# Reading the interface between a nanobody and the HicA toxin

## The acidic helix and the loop beyond it

The binder covers a continuous patch of the target: one face of a helix, the loop that follows it, and the start of the next strand. The helix offers acidic side chains along with some greasy ones, while the loop and strand offer mostly greasy side chains and exposed backbone. The target is the HicA toxin of a toxin-antitoxin system, from Alphaproteobacteria, and the binder is a nanobody. Structures and changes in binding alike are computer predictions, and none has been confirmed by measurement.

Target, HicA toxin: MEKEAKTDAELEDMILQRLLIGGVFVSVRRDEILGWRPMVVTAPKHTRNAQELADKIAAELRKKFTLKD

Starting nanobody: QVQLVESGGGLVQAGGSLRLSCAASGSVTNIILMGWYRQAPGKQRELVAAINSDGDTIYADSVKGRFTISRDNAKNTVYLQMNSLKPGDTAVYYCNLLQRVGRGQEDYWGQGTQVTVSS

Predicted structure:
Amino acid sequence: MEKEAKTDAELEDMILQRLLIGGVFVSVRRDEILGWRPMVVTAPKHTRNAQELADKIAAELRKKFTLKD
Amino acid sequence: QVQLVESGGGLVQAGGSLRLSCAASGSVTNIILMGWYRQAPGKQRELVAAINSDGDTIYADSVKGRFTISRDNAKNTVYLQMNSLKPGDTAVYYCNLLQRVGRGQEDYWGQGTQVTVSS
């Protein structure tokens, strides 16, 4: 299976575009088990579950994309 | 710096319509998302509708079928067409913009525009 390598900024923007939640900032980090994962670093209180939604989006993106070294 | 200016709010009778506009000016670059949120007194701010750079939209369940979000990319402006308004739509409506600037993410909110729906 070939996956396309993306920068942290590219993966962050892909996640933000799919979250459709204002006021959310996401940082993509390398993860020893998953390869990479999103961390919600800022979210308004009214957007409960932002991290859970970001994780679901990342799981789908991980099928196609890796984080560039 | 980016400034967001909302317009189009006001007082309207139930069943009526309003169209909100939000124009972004200043250092607008790679917009990721624009959207509308609302906050009624004593309640938390909630999503109404959002639209991303690809044109994908999301709506709160309470407004589906009644409200439509749209965007004019040339003017960096987002619109909210609100039809079949109900007293429960009464709130201050806020515009939001999220953009990418280099390696940074920037988030901006407007001052809000009051929408009041009378029965």
């Amino acid at each position: 299976m070939e996956k396309e390598a993306k920068t942290d900024a590219e993966l962050e923007d892909m996640i933000l575009q799919r979250l459709l939640i204002g006021g959310v900032f996401v940082s993509v980090r390398r993860d020893e088990i998953l390869g990479w994962r999103p961390m919600v670093v800022t979210a308004p209180k009214h957007t409960r579950n932002a991290q859970e939604l970001a994780d679901k989006i990342a799981a789908e993106l991980r099928k196609k994309f890796t984080l560039k070294d | 710096q980016v400034q967001l200016v909302e317009s189009g709010g006001g007082l309207v009778q139930a069943g009526g319509s309003l169209r909100l506009s939000c124009a972004a000016s200043g250092s607008v670059t790679n917009i990721i998302l624009m959207g509308w949120y609302r906050q009624a007194p004593g309640k938390q701010r909630e999503l109404v509708a959002a639209i991303n750079s690809d044109g994908d939209t999301i709506y709160a369940d309470s407004v589906k079928g009644r409200f439509t979000i749209s965007r004019d990319n040339a003017k960096n402006t987002v619109y909210l067409q609100m039809n079949s308004l109900k007293p429960g739509d009464t709130a201050v409506y806020y515009c939001n913009l999220l953009q990418r600037v280099g390696r940074g993410q920037e988030d901006y909110w407007g001052q809000g525009t009051q929408v009041t729906v009378s029965s």

Residues are numbered sequentially along each chain. In the starting model, the binder's third loop (CDR3) lies over the helix and strand. Its Arg100 forms salt bridges with the target's Glu12 and Asp13, Arg103 pairs with Asp8, and Leu98 and Gln105 pack on Leu16 and Phe25. The first and second loops (CDR1 and CDR2) cover the target's Gln17, Leu20 and Ile21. This is the first working design, the one each replacement is judged against until a better one takes over.

## The binder's third loop

Trial 1 makes the replacement E106M in CDR3. Predicted affinity is about the same, so the working design stays. Glu106 makes only slight contact with the target's Phe25, and Met106 makes no steady contact at all. With so little there to begin with, there is probably little to lose.

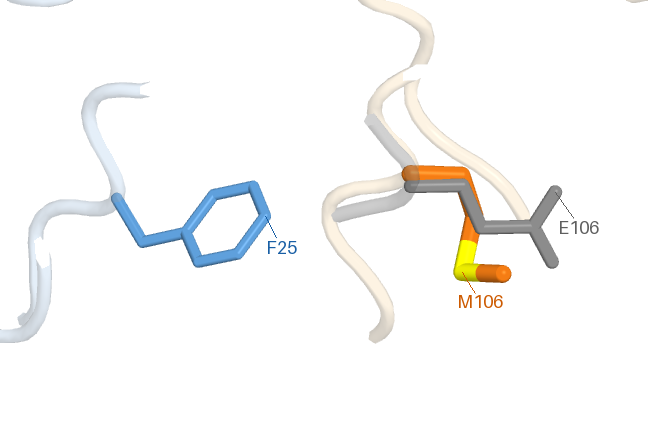
Close-up of E106M beside the target's Phe25, with the old side chain in gray, the new one in orange and target residues in blue. Only one of the repeated predictions is pictured each time, with dashes for its possible hydrogen bonds; the discussion ignores those that don't recur across predictions.

Trial 2 is R100M, also in CDR3. The variant is predicted to bind far more weakly, and the working design is kept. Arg100 packs on the target's Ala9 and Asp13 and forms salt bridges with Glu12 and Asp13. The model finds no reliable placement for the variant, so its new contacts cannot be read. A likely reason is charge: Met is greasy and neutral, and cannot pair with two acids.

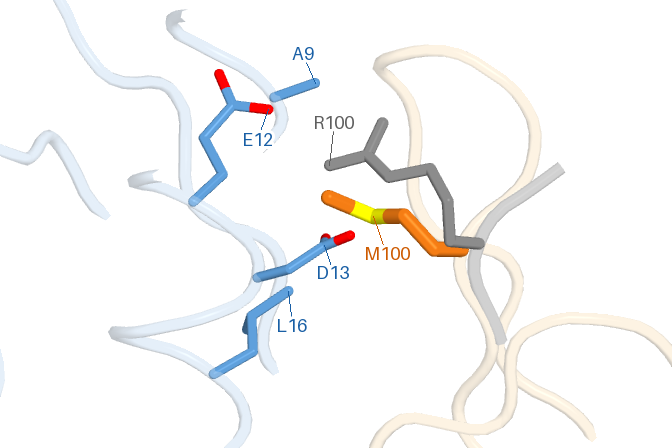
Close-up of R100M, laid onto the earlier design's pose, with the target's Ala9, Glu12, Asp13 and Leu16.

Trial 3 combines N52P/Q105R/D107N, one replacement in CDR2 and two in CDR3. Predicted binding is far weaker, and the working design does not change. Before the change, the side chains of all three hydrogen-bond to target backbone: Asn52 at Gln17, Gln105 at Val26 and Asp107 at Gly23. Gln105 also hydrogen-bonds to Glu12 and packs on Leu16 and Phe25. The variant's pose is too uncertain to show what survives. Losing some of these polar contacts may explain the drop, but the trial cannot say which replacement matters most.

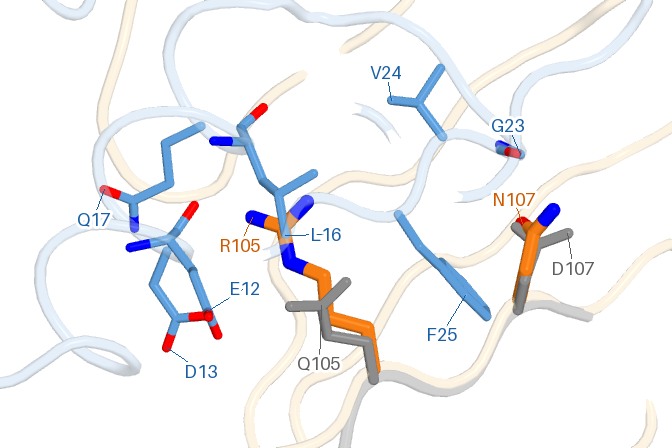
Close-up of Q105R and D107N, laid onto the earlier design's pose, with the target's Glu12, Asp13, Leu16, Gln17, Gly23, Val24 and Phe25.

## Around the target's Leu20

Trial 4 pairs L33D in CDR1 with I58F in CDR2. Together they are predicted to bind far more weakly, so the earlier design carries on. Leu33 packs on the target's Leu20 and Ile21, and Ile58 packs on Leu20. No dependable pose emerges for the pair. Asp33 puts a charge where a greasy side chain met greasy neighbors, which is a plausible cause, though the share due to Phe58 is unknown.

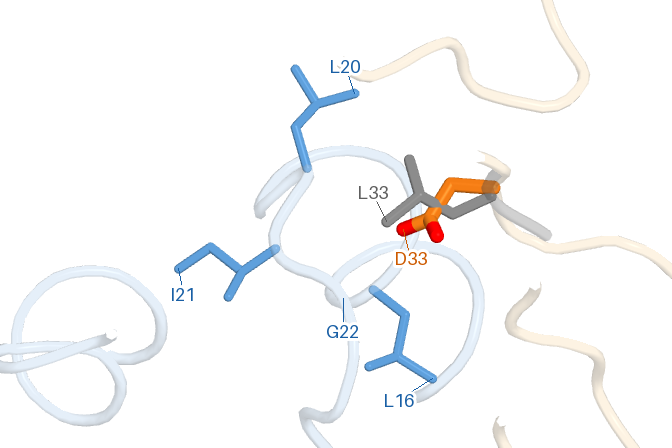
Close-up of L33D, laid onto the earlier design's pose, with the target's Leu16, Leu20, Ile21 and Gly22.

## The acidic face of the helix

Trial 5 is R100Y, a single replacement. Predicted affinity decreases by a large margin, and the working design stands. Tyr is large and can hydrogen-bond, but it carries no positive charge to answer the target's Glu12 and Asp13, which probably matters here. Its actual contacts remain unknown, because the predicted pose is not trustworthy.

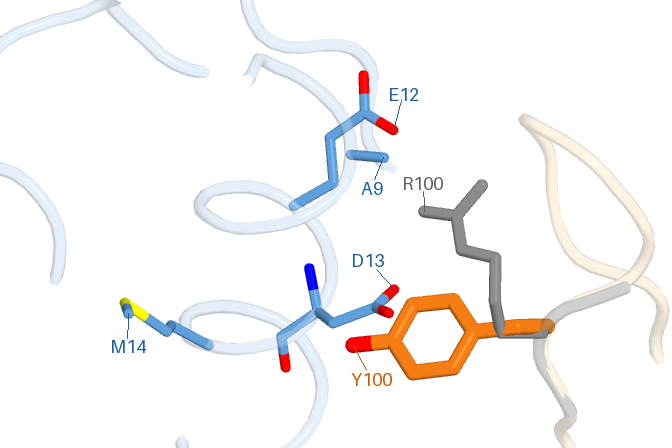
Close-up of R100Y, laid onto the earlier design's pose, with the target's Ala9, Glu12, Asp13 and Met14.

Trial 6 joins I32L in CDR1 to N96R in CDR3. The double variant is predicted to bind far more weakly and is set aside. Ile32 packs on the target's Asp13, Leu16 and Gln17, while Asn96 only grazes Gly22 and Gly23. I32L keeps the greasy character, whereas N96R adds length and charge beside the glycine loop. Either could be at fault, and without a confident model the contacts do not settle it.

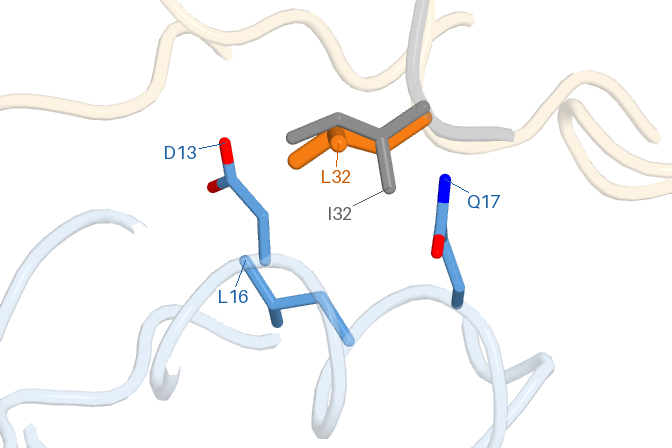
Close-up of I32L, laid onto the earlier design's pose, with the target's Asp13, Leu16 and Gln17.

Trial 7 combines T57K in CDR2 with R100L in CDR3. Predicted binding is again far weaker, and the working design remains. Thr57 has only slight contact with the target's Leu20, while Arg100 holds the salt bridges to Glu12 and Asp13. Leu100 cannot form them, which may account for much of the loss, although the two replacements are not separated and the new pose is unclear.

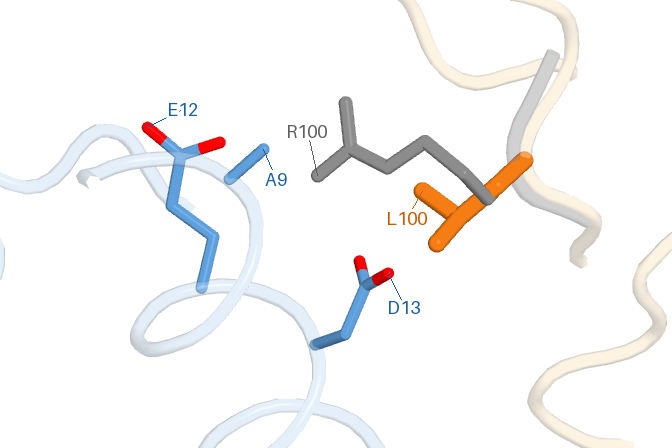
Close-up of R100L, laid onto the earlier design's pose, with the target's Ala9, Glu12 and Asp13.

Trial 8 makes three replacements, I32K/R100H/E106I. The variant is predicted to bind more weakly, a plain loss, and is not carried forward. Lys32 brings a positive charge near the target's Asp13 but gives up the greasy side chain that packs there and on Leu16 and Gln17. His100 is shorter than Arg and usually mostly uncharged, so it is probably a poorer partner for the acids. With no firm pose, the three effects cannot be told apart.

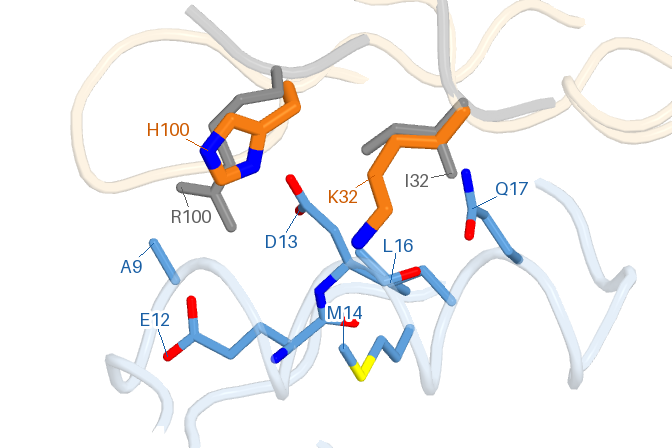
Close-up of I32K and R100H, laid onto the earlier design's pose, with the target's Ala9, Glu12, Asp13, Met14, Leu16 and Gln17.

## From the target's Leu20 to its Phe25

Trial 9 is L33Y/S53K/I58R, one replacement in CDR1 and two in CDR2. Predicted binding is stronger, and this variant becomes the working design. Tyr33 still packs on the target's Leu20, though no longer on Ile21. Lys53 loses Ser53's hydrogen bond to Gln17 and now only brushes that residue. Arg58 keeps the packing on Leu20 and adds a side-chain hydrogen bond to the backbone of Arg18, while the binder's Ala50 also comes to pack on Leu20. The added contacts from Arg58 and Ala50 may outweigh the losses, but no single replacement can claim the gain.

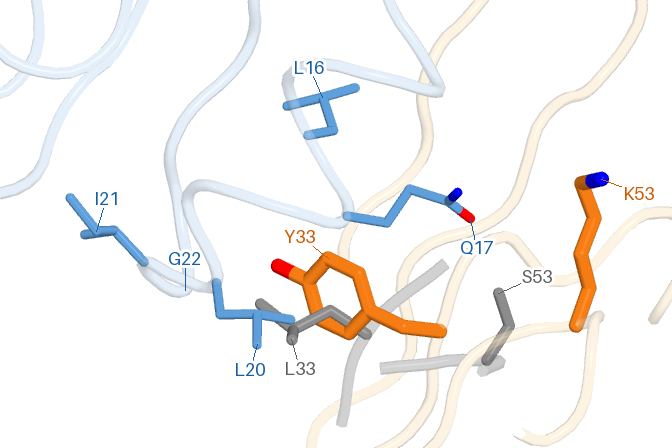
Close-up of L33Y and S53K with the target's Leu16, Gln17, Leu20, Ile21 and Gly22.

Trial 10 is L98I in CDR3. The variant is predicted to bind more weakly, so the design from trial 9 continues. Leu98 packs on the target's Leu16 and Phe25. Ile98 makes only faint contacts, spread over Leu16 and residues 21 to 24. The two side chains are equally greasy and equal in size, so the difference in branching is the likely cause.

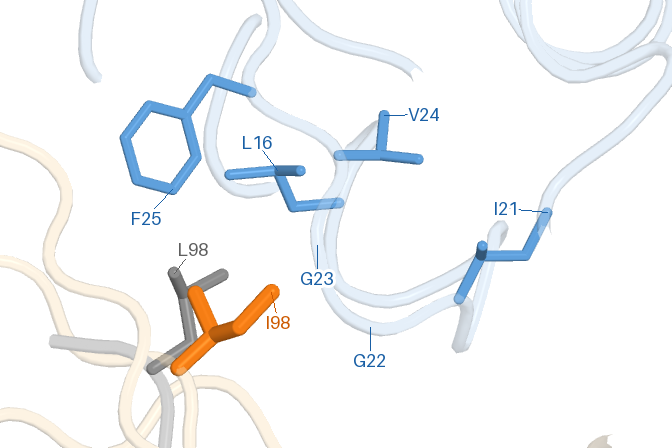
Close-up of L98I with the target's Leu16, Ile21, Gly22, Gly23, Val24 and Phe25.

## The target's Gln17 and the edge of the strand

Trial 11 is N52T in CDR2. Predicted affinity increases, and Thr52 enters the working design. Both Asn52 and Thr52 pack on the target's Gln17, and elsewhere the binder's Tyr37 loses its hydrogen bond to the backbone of Gly22. The listed contacts therefore do not explain the improvement.

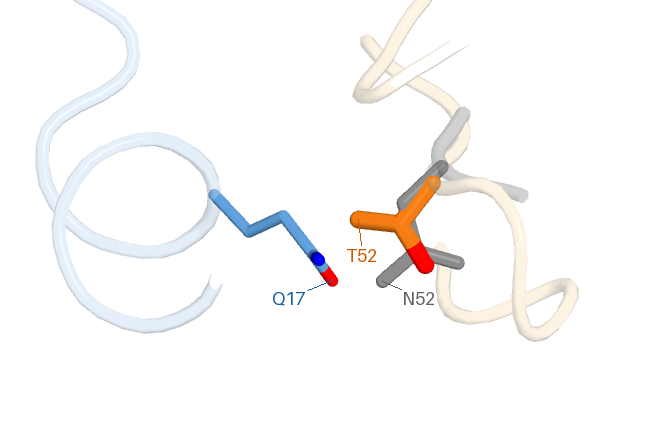
Close-up of N52T with the target's Gln17.

Trial 12 pairs D56A in CDR2 with D107G in CDR3. The pair is predicted to bind more tightly and is carried forward. Neither Asp56 nor Ala56 has a steady contact with the target. Asp107 packs on Phe25, which Gly107 merely skims, while Tyr37 now packs on Leu20. That is a modest exchange, and it leaves the gain largely unexplained and its source unassigned.

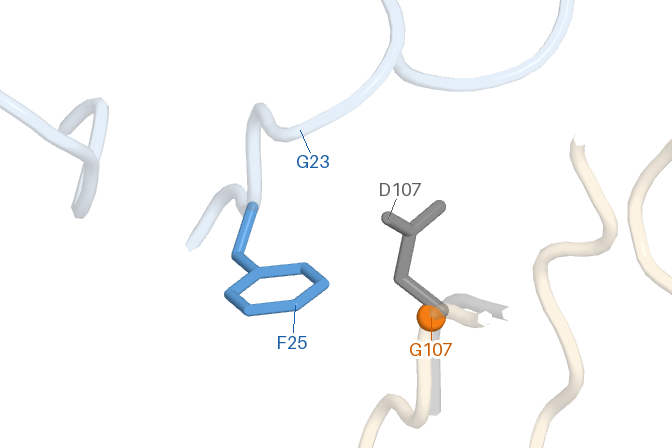
Close-up of D107G with the target's Gly23 and Phe25.

## Helix and strand together

Trial 13 combines I32S/L98I/R100D. Predicted binding is far weaker, and the working design is unchanged. Two greasy contacts are altered, and Arg100, which bridges to the target's Glu12 and Asp13, becomes an acid. Asp100 would be expected to repel those residues, a probable contributor, but the model offers no reliable pose and the replacements are not separated.

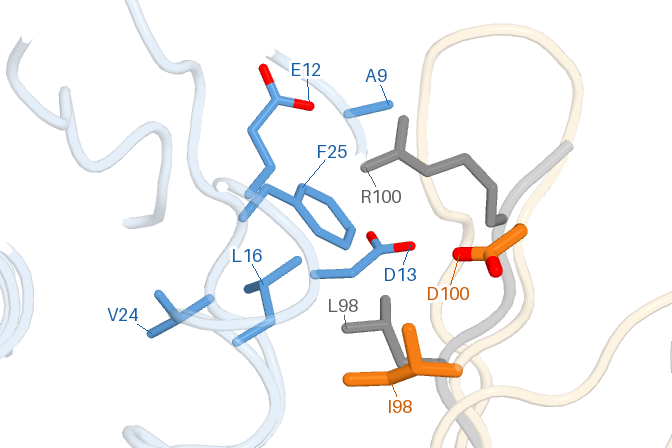
Close-up of L98I and R100D, laid onto the earlier design's pose, with the target's Ala9, Glu12, Asp13, Leu16, Val24 and Phe25.

Trial 14 is G107L in CDR3. Predicted affinity decreases, and Gly107 stays. Leu107 does gain packing on the target's Gly23 and Phe25. Meanwhile, the binder's Ile32 no longer packs on Gln17, and Lys53 loses a salt bridge with Asp13 that it holds in the working design. The bulk of Leu may cost more elsewhere than it earns locally.

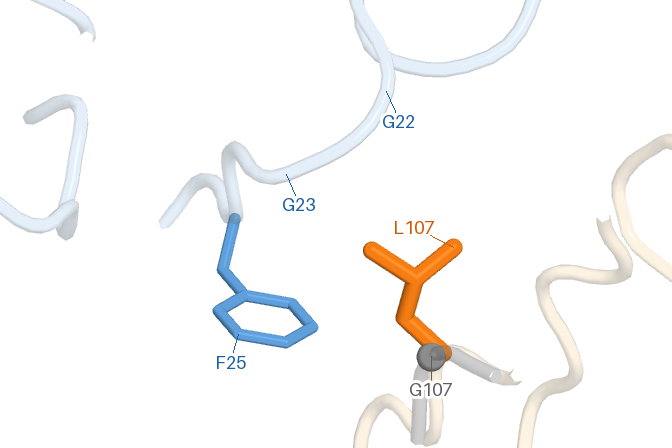
Close-up of G107L with the target's Gly22, Gly23 and Phe25.

Trial 15 is Q105Y. The variant is predicted to bind far more weakly, and Gln105 is retained. Tyr105 keeps the hydrogen bond to the target's Glu12 and the packing on Leu16 and Phe25, and Arg100 even gains packing on Asp13. What disappears is the side-chain hydrogen bond to the backbone of Val26. That loss may contribute, though it hardly seems enough to explain so large a drop.

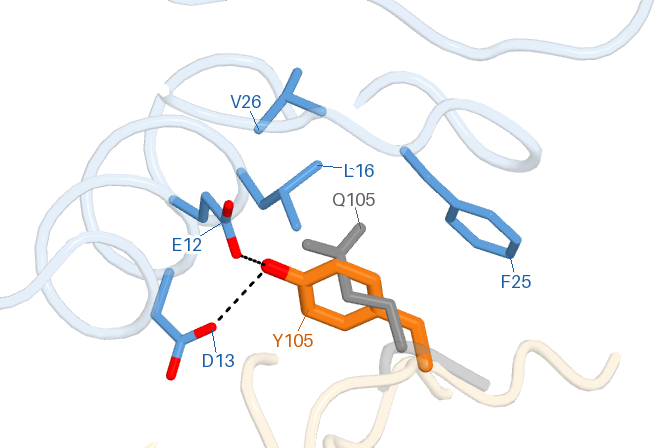
Close-up of Q105Y with the target's Glu12, Asp13, Leu16, Phe25 and Val26.

Trial 16 joins Y33S/D54E/R100F. Predicted binding is far weaker, and the working design holds. Ser33 is too small to replace Tyr33's packing on the target's Leu20, Asp54 has no steady contact to lose, and Phe100 has no charge for Glu12 and Asp13. The missing charge is a likely factor, but the effects are mixed and the pose is not dependable.

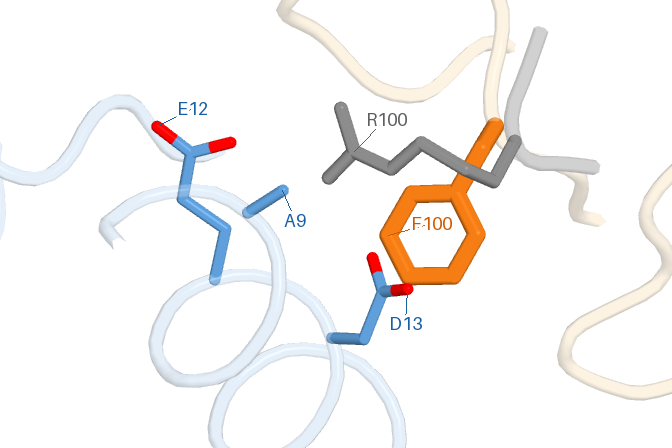
Close-up of R100F, laid onto the earlier design's pose, with the target's Ala9, Glu12 and Asp13.

The best design overall is the one formed in trial 12, predicted to bind far more tightly than the starting nanobody.

Final nanobody: QVQLVESGGGLVQAGGSLRLSCAASGSVTNIIYMGWYRQAPGKQRELVAAITKDGATRYADSVKGRFTISRDNAKNTVYLQMNSLKPGDTAVYYCNLLQRVGRGQEGYWGQGTQVTVSS

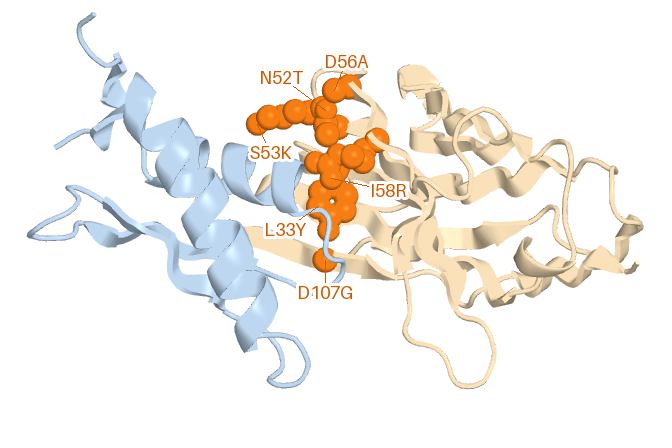
The whole final complex, with the target in pale blue, the binder in pale orange and the side chains that differ from the start as orange spheres.

## What this target wants from a binder

The predictions favor a positive charge over the acidic helix. Arg100 is the clearest case: Met and Tyr each fail there alone, and Leu, His, Asp and Phe appear only in weaker combinations. Arg103 and Lys53 also form salt bridges in the final model, but Arg103 is never varied and Lys53 is never tested alone.

Beside that charge, the target's Leu16 and Phe25 favor Leu98 over Ile. Gln105 suits the spot where Glu12, Phe25 and the backbone of Val26 meet, and Tyr is a poor substitute. Ile32 is best left alone, though its replacements always come with others.

Around Leu20, the predictions favor Tyr33 and Arg58 as part of a group, and they give reason for caution about Asp or Ser at position 33. Thr52 is favored over Asn facing Gln17, for reasons the contacts do not show. At position 107, Gly is favored over the bulkier Leu, while its advantage over Asp is seen only together with D56A. Position 106 tolerates Met, so it seems to carry little of the interface.